# Mutational analysis of a minibinder against a 4Fe-4S ferredoxin-type protein

The target was a 4Fe-4S ferredoxin-type domain-containing protein.

Target sequence: MKYELIYVQEDCSGCLRCQLACSRAYAKCFQPSAARIKIETRGAEYRVAFTEDCVECGFCADNCLFGALTKRPREVAA

Starting minibinder sequence: GKDEELDKIFDDAGDYAKEQIKKHGKKKEIAKAVKKFDKNFMKVVDNGDQDSEKVEDIYDDLKDDVEDAVE

Modelled complex:
């Protein structure tokens, strides 16, 4: 199942759980540099970037505690 | 192994924080505690140290910080 990932910057705490969880899932270790999602600091704000390797699995949203990153199932094209 | 303990503590910390937010709200206060936990967790894993005793201490600190936030 693929998910549309919805990010609300105002709710993001910058905790980086999404990045840690992603790297654990796909690199088999907690390695932030290997994550397919990146939380970047931009002044006092955070932004999200996804790498080309992201498969839209939604694990990042599953690990977001604050509702900043949520998931919605993508419509599956026939 | 130490990797399994790190996985468990990471998941337990997330589950604990999520439960506390659901119970009490206090999102912003708990967010500060989780941010502190994740930054410290990152330091342990990023340096290849992966010392589960240090991570258990960090998790204890998270519990203390969250308890303070919800009281």
């Amino acid at each position: 199942m693929k998910y549309e990932l919805i990010y609300v910057q105002e709710d993001c705490s910058g905790c980086l759980r999404c990045q840690l969880a992603c790297s654990r899932a796909y690199a088999k270790c907690f390695q932030p540099s290997a994550a397919r999602i990146k939380i970047e600091t931009r002044g006092a704000e955070y932004r999200v970037a996804f790498t080309e390797d992201c498969v839209e699995c939604g694990f990042c949203a599953d690990n977001c505690l604050f509702g900043a990153l949520t998931k919605r199932p993508r419509e599956v094209a026939a | 192994g130490k990797d399994e303990e790190l996985d468990k503590i990471f998941d337990d910390a997330g589950d604990y924080a999520k439960e506390q937010i659901k119970k009490h709200g206090k999102k912003k206060e708990i967010a500060k505690a989780v941010k502190k936990f994740d930054k410290n967790f990152m330091k342990v894993v990023d340096n290849g140290d992966q010392d589960s005793e240090k991570v258990e201490d960090i998790y204890d600190d998270l519990k203390d910080d969250v308890e303070d936030a919800v009281e």

All structures and effects on binding were predicted by computation, and none was measured.

## 1. K27→M/F37→Q

In the starting binder, loop residue K27 lay against target F66 and hydrogen-bonded to its backbone, while F37 in helix 2 had no consistent target contact. The variant was predicted to bind about as well, so the starting sequence remained the working design. M27 still touched F66 without the hydrogen bond, suggesting that this bond contributed little.

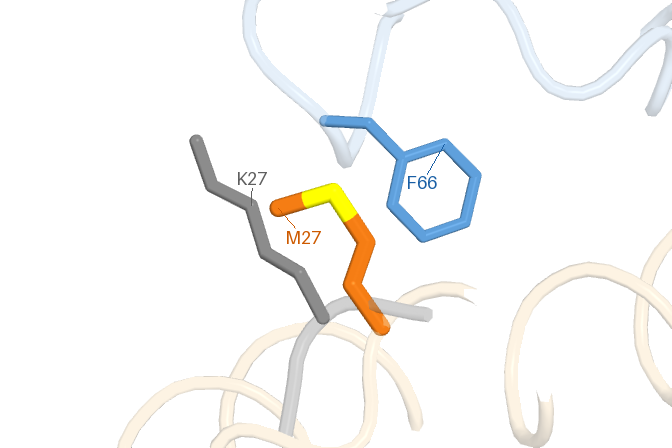
K27→M beside target F66, with the old side chain in gray, the new one in orange and the target in blue. Dashes in these pictures mark polar contacts in a single prediction; the text goes by what most predictions agree on, which may be fewer bonds.

## 2. D38→Y/M42→F

Both mutations lay in binder helix 2. D38 contacted target C15, R17 and L20, forming a salt bridge with R17 and a hydrogen bond to its backbone; M42 touched target L16, L20 and P32. This variant was predicted to bind more tightly and became the working design.

Both rings kept their predecessors' partners, and Y38 hydrogen-bonded to R17 in place of the salt bridge. Larger aromatic side chains probably covered this mostly nonpolar surface better, although their separate contributions were not resolved.

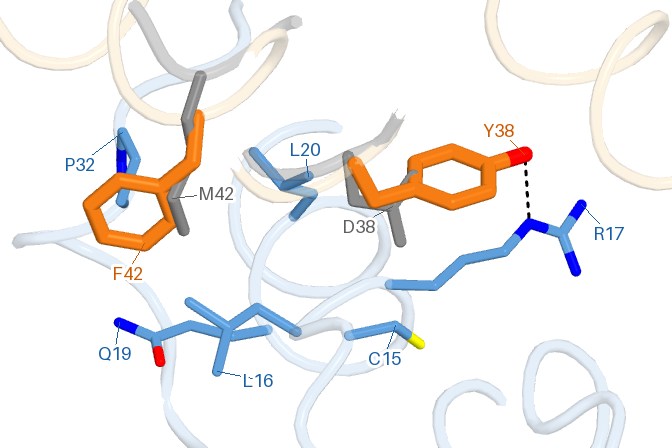
D38→Y/M42→F with target C15, L16, R17, Q19, L20 and P32.

## 3. D11→Y/A31→I

Binder D11 in helix 1 only grazed target R17 at this stage, and A31 in helix 2 rested on target F66. The pair was computed to be favorable and was carried forward.

I31 stayed on F66, plausibly covering more of the ring than a methyl group could, while Y11 merely brushed target R17, A21, F59 and N63. Binder K26 took over from K27 in bonding to the F66 backbone, and K35 gained a hydrogen bond to the backbone of target S13. Either mutation could have supplied the benefit.

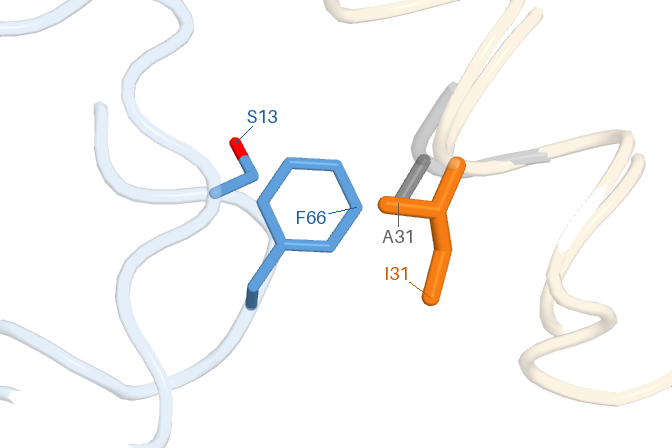
A31→I with target S13 and F66.

## 4. K35→S/N47→D/E56→K

Binder K35 in helix 2 ran along target loop residues S13, G14 and C15, hydrogen-bonding to the S13 backbone and to target Y46. Binder N47 in helix 2 and E56 in helix 3 made no lasting target contact. The mutations were predicted to be tolerated, with no clear gain, and were not kept. S35 touched C15 and hydrogen-bonded to S13, which may have offset the lost bond to Y46.

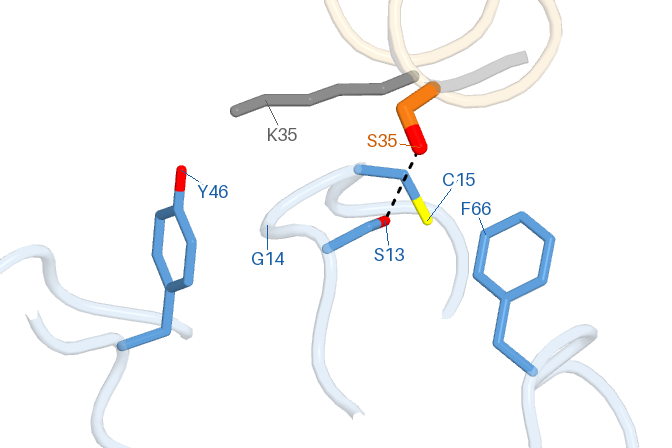
K35→S with target S13, G14, C15, Y46 and F66.

## 5. F41→M/D46→K/Q50→H

In binder helix 2, F41 contacted target L20 and F30, and D46 contacted target P32. Q50, in the following loop, hydrogen-bonded to the F30 backbone. Predicted to bind better, this variant replaced the working design.

M41 retained both partners, K46 scarcely reached P32, and H50 kept the hydrogen bond while also resting against F30. Binder D3 newly engaged target R24, C29 and the F30 backbone. A flexible methionine and an added histidine ring may have improved the fit around F30, but no mutation was tested alone.

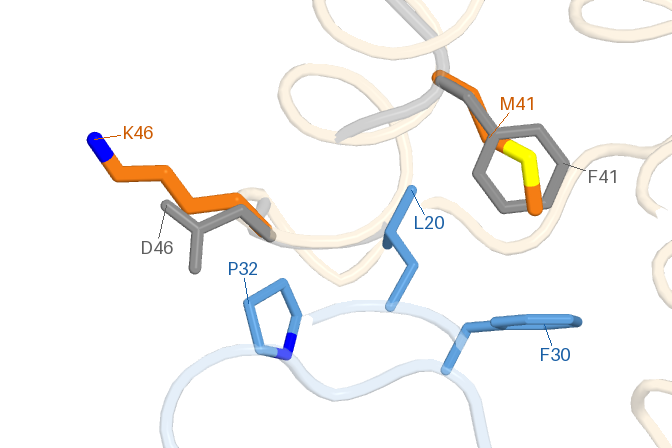
F41→M/D46→K with target L20, F30 and P32.

## 6. F42→W/K46→G

Binder F42 sat among target L16, Q19, L20 and P32, with K46 at the fringe of P32. The variant was predicted to bind more weakly and was set aside. W42 lost Q19, and binder D3 lost its hold on target R24 and F30. The indole may have been too bulky for the site, and glycine, though still near P32, may have destabilized helix 2.

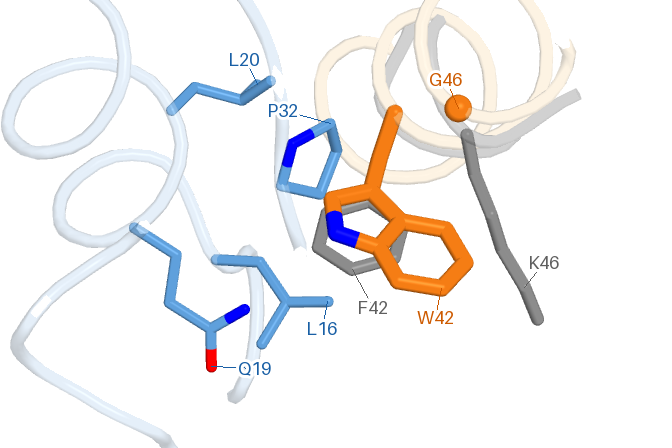
F42→W/K46→G with target L16, Q19, L20 and P32.

## 7. D3→E/F42→Q/K46→D

Near the binder's N-terminus, D3 touched target R24, C29 and F30 and hydrogen-bonded to the F30 backbone. F42 covered the patch around target L16 and L20, and K46 skimmed target P32. The combination was predicted to be severely damaging and was discarded. The binder could not be placed reliably, leaving its new contacts unknown. Putting a polar amide on a hydrophobic patch at position 42 was one plausible cause.

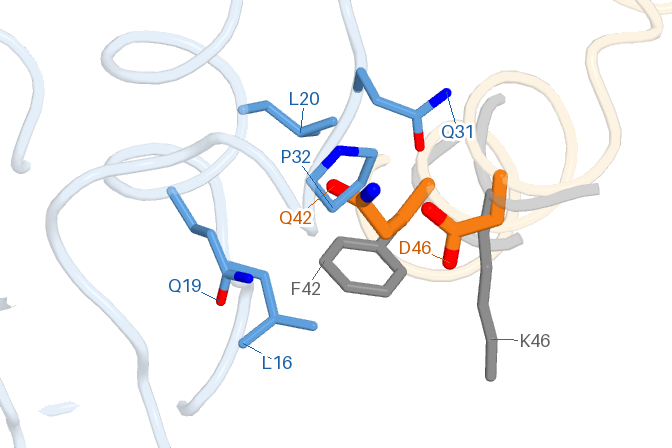
F42→Q/K46→D, superimposed on the working design's pose, with target L16, Q19, L20, Q31 and P32.

## 8. L6→F/F10→R

In binder helix 1, L6 touched target F30, and F10 spanned target R17, L20, A21 and F30. The variant was predicted to bind far worse, and the working design stood. No dependable binding geometry emerged. R10 would have brought a positive charge onto a largely nonpolar surface beside R17, and F6 may have crowded F30.

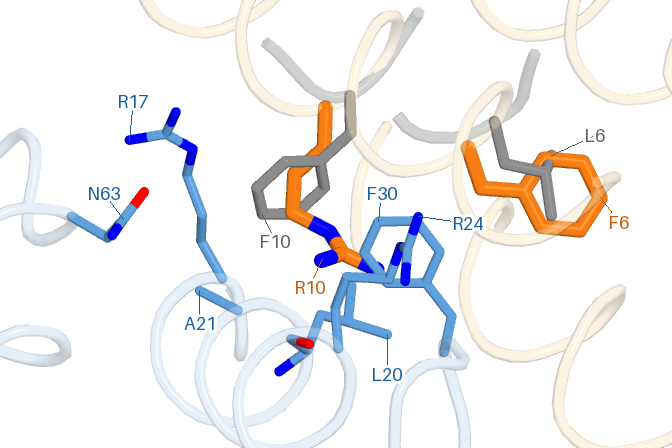
L6→F/F10→R, overlaid on the working design's pose, with target R17, L20, A21, R24, F30 and N63.

## 9. Y11→D/M41→F

These mutations restored two starting residues. Binder Y11 had only glancing contact with target R17, F59 and N63, while M41 lay on target L20 and F30. The double reversion was computed to be highly unfavorable and was dropped.

The modelled placement was uncertain, and the earlier contacts did not explain so large a loss. Previous working designs had accommodated D11 and F41 together, so their effect probably depended on the surrounding sequence.

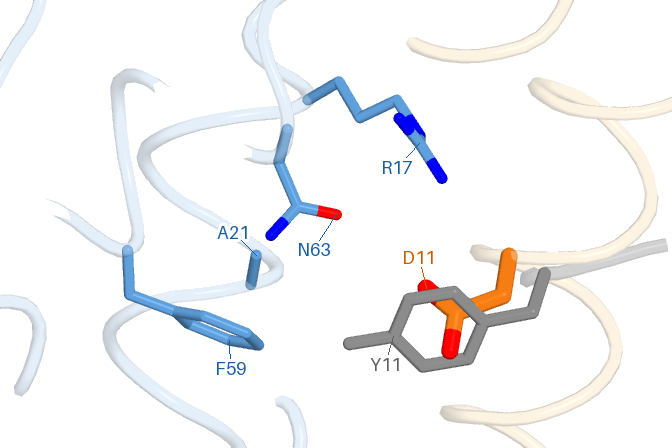
Y11→D, superimposed on the working design's pose, with target R17, A21, F59 and N63.

## 10. I31→V/M41→Y

Binder I31 contacted target F66, and M41, farther along helix 2, contacted target L20 and F30. This pair was predicted to bind worse and was not retained. Both replacements kept the same partners, but binder D3 lost target R24, C29 and its bond to F30. Valine may have covered F66 less fully, or the rigid tyrosine may have disturbed the fit around F30.

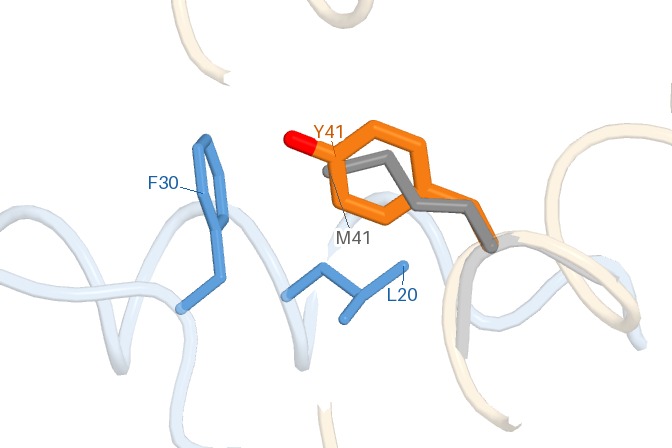
M41→Y with target L20 and F30.

## 11. F10→I/F42→L

Binder F10 and F42 approached target L20 from different helices, with F10 also touching target R17, A21 and F30, and F42 touching target L16, Q19 and P32. With both replaced, the binder was predicted to bind much more weakly, and neither mutation was kept. I10 made no persistent contact, and L42 reached only L16. Hydrophobicity alone appeared insufficient, with the reach of a ring probably needed at one or both positions.

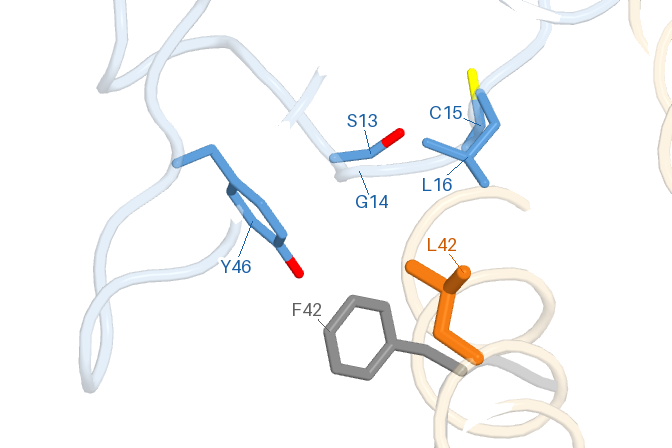
F42→L, with the working design overlaid on the new pose, beside target S13, G14, C15, L16 and Y46.

## 12. L6→F/K35→Y

Binder L6 rested on target F30, while K35 followed the target's S13–C15 loop and hydrogen-bonded to target S13 and Y46. The mutations were predicted to be strongly damaging and were rejected.

F6 still touched F30 and Y35 still lined the loop, but the lysine's hydrogen bonds vanished, as did binder D3's contacts around target R24. Serine had been tolerated at position 35 without reaching Y46, so excess bulk at either site or loss of the S13 bond seemed likelier causes.

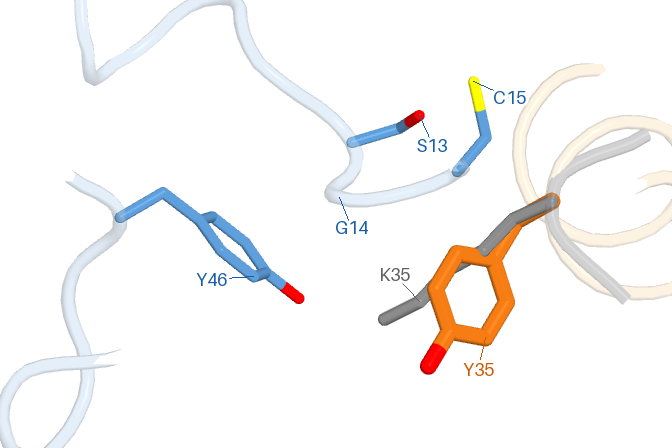
K35→Y with target S13, G14, C15 and Y46.

## 13. I31→L/F42→A

In binder helix 2, I31 lay against target F66, and F42 against target L16, Q19, L20 and P32. The variant was computed to be very unfavorable and was not pursued. A42 had no stable target contact, whereas L31 touched target D11 and S13 as well as F66. Removing the ring may have released an anchor and let the binder shift.

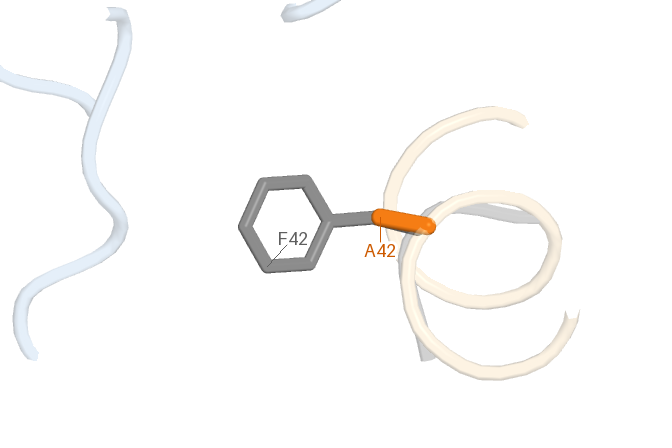
F42→A, with the working design overlaid on the new pose and no target residue near enough to draw.

## 14. F10→Y/K26→Y

Binder F10 contacted target R17, L20, A21 and F30, and loop residue K26 hydrogen-bonded to the backbone of target F66. Predicted binding was essentially unchanged, so the working design was retained.

Y10 preserved the ring's contacts and added hydrogen bonds to target N63 and the R17 backbone. Y26 leaned on F66 without bonding to it. The new hydrogen bonds may only have repaid the cost of removing water from polar groups, or the two mutations may have offset each other.

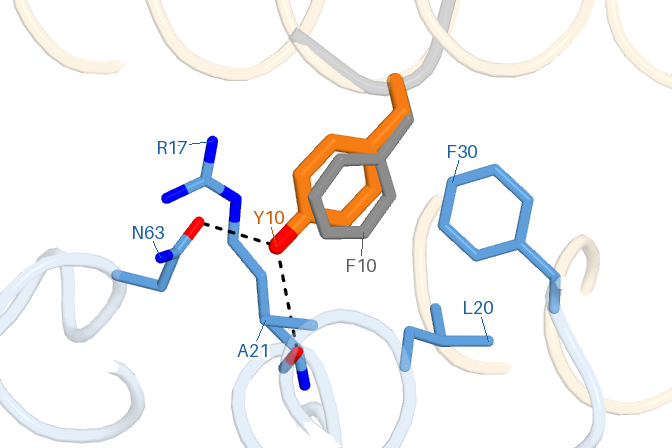
F10→Y with target R17, L20, A21, F30 and N63.

## 15. D3→E/K26→Y/Y38→F

Binder D3 engaged target R24, C29 and F30, and K26 bonded to the target F66 backbone. Y38 touched target C15 and R17 and hydrogen-bonded to the latter. The triple mutant was predicted to bind more weakly and was set aside.

E3 kept the bond to the F30 backbone but no longer lay against that residue, and Y26 again touched F66. F38 gained target L65 but could not hydrogen-bond to R17. Because Y26 had been tolerated in variant 14, the missing hydroxyl at position 38 or the longer acid at position 3 was the more probable cause.

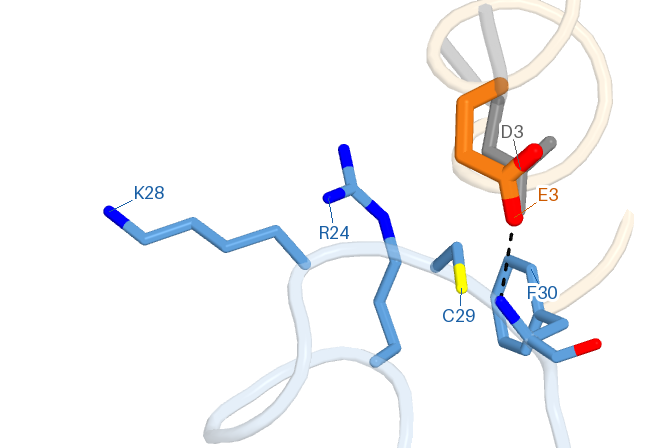
D3→E with target R24, K28, C29 and F30.

## 16. D3→K/H50→F

Binder loop residues D3 and H50 each touched target F30 and hydrogen-bonded to its backbone, and D3 also met target R24 and C29. Predicted to bind far worse, the variant was discarded. Its position on the target could not be established. K3 may have been repelled by R24, and the phenylalanine side chain offered no polar group for the F30 backbone.

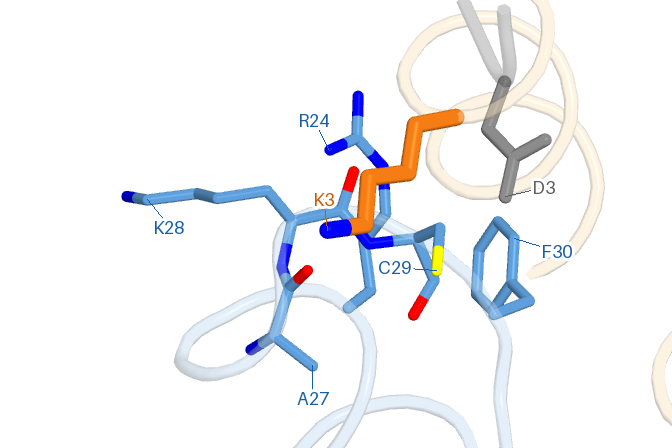
D3→K, superimposed on the working design's pose, with target R24, A27, K28, C29 and F30.

## 17. D7→S/Y38→D

Binder D7 in helix 1 formed a salt bridge with target R24, and Y38 lay on target C15 and R17, hydrogen-bonding to the arginine. The pair was computed to be strongly unfavorable and was not adopted.

S7 touched target F30 instead of R24, and binder D3 also lost R24. D38 regained its original salt bridge with R17, which evidently did not compensate. Disengagement from R24 and loss of the tyrosine ring could both have contributed.

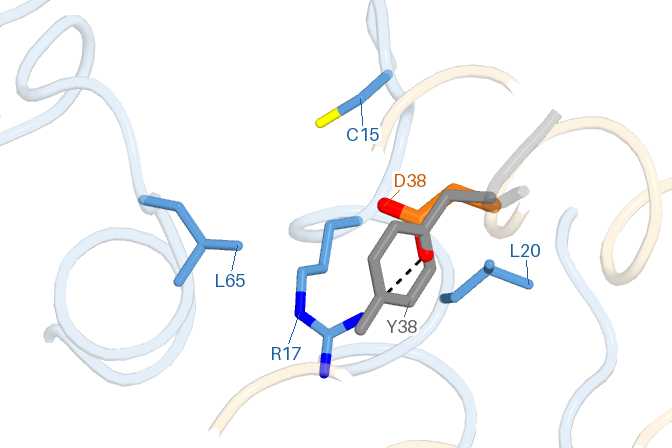
Y38→D with target C15, R17, L20 and L65.

## Final design and target preferences

Variant 5 was the best design overall, carrying D11→Y/A31→I/D38→Y/F41→M/M42→F/D46→K/Q50→H. It was predicted to bind far more tightly than the starting binder, with a confidently modelled interface.

Final sequence: GKDEELDKIFYDAGDYAKEQIKKHGKKKEIIKAVKKFYKNMFKVVKNGDHDSEKVEDIYDDLKDDVEDAVE

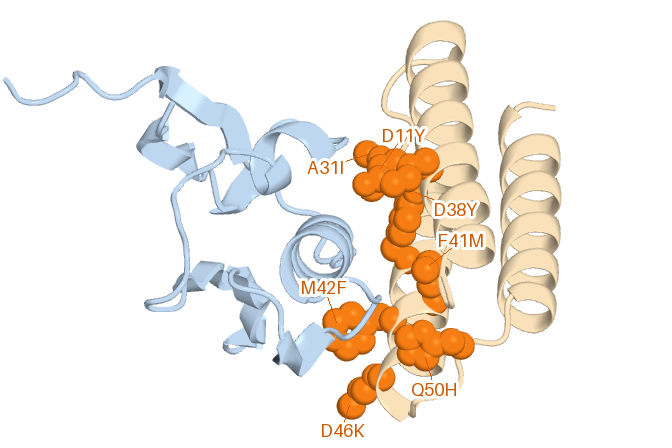
The final complex, with the target in pale blue, the binder in pale orange and side chains that differ from the start as orange spheres.

The predictions favored a hydrophobic center over target L16, L20, F30 and P32, although the grouped mutations made each positional preference an inference. On the binder, this meant phenylalanine or tyrosine at position 10, phenylalanine at 42 and methionine at 41, supported by L6 and V45. Isoleucine at 31 suited target F66, and tyrosine at 38 offered target R17 both a ring and a hydrogen bond.

Around this center, the predictions favored polar binder residues: aspartates at 3 and 7 near target R24, histidine at 50 by the target F30 backbone, and lysine or serine at 35 to bond with target S13. They disfavored combinations that put small, aliphatic or oversized side chains at 42, removed the ring at 10 or 38, introduced rings at 6, 35 or 41 of the final design, or took away the acidic residues facing target R24.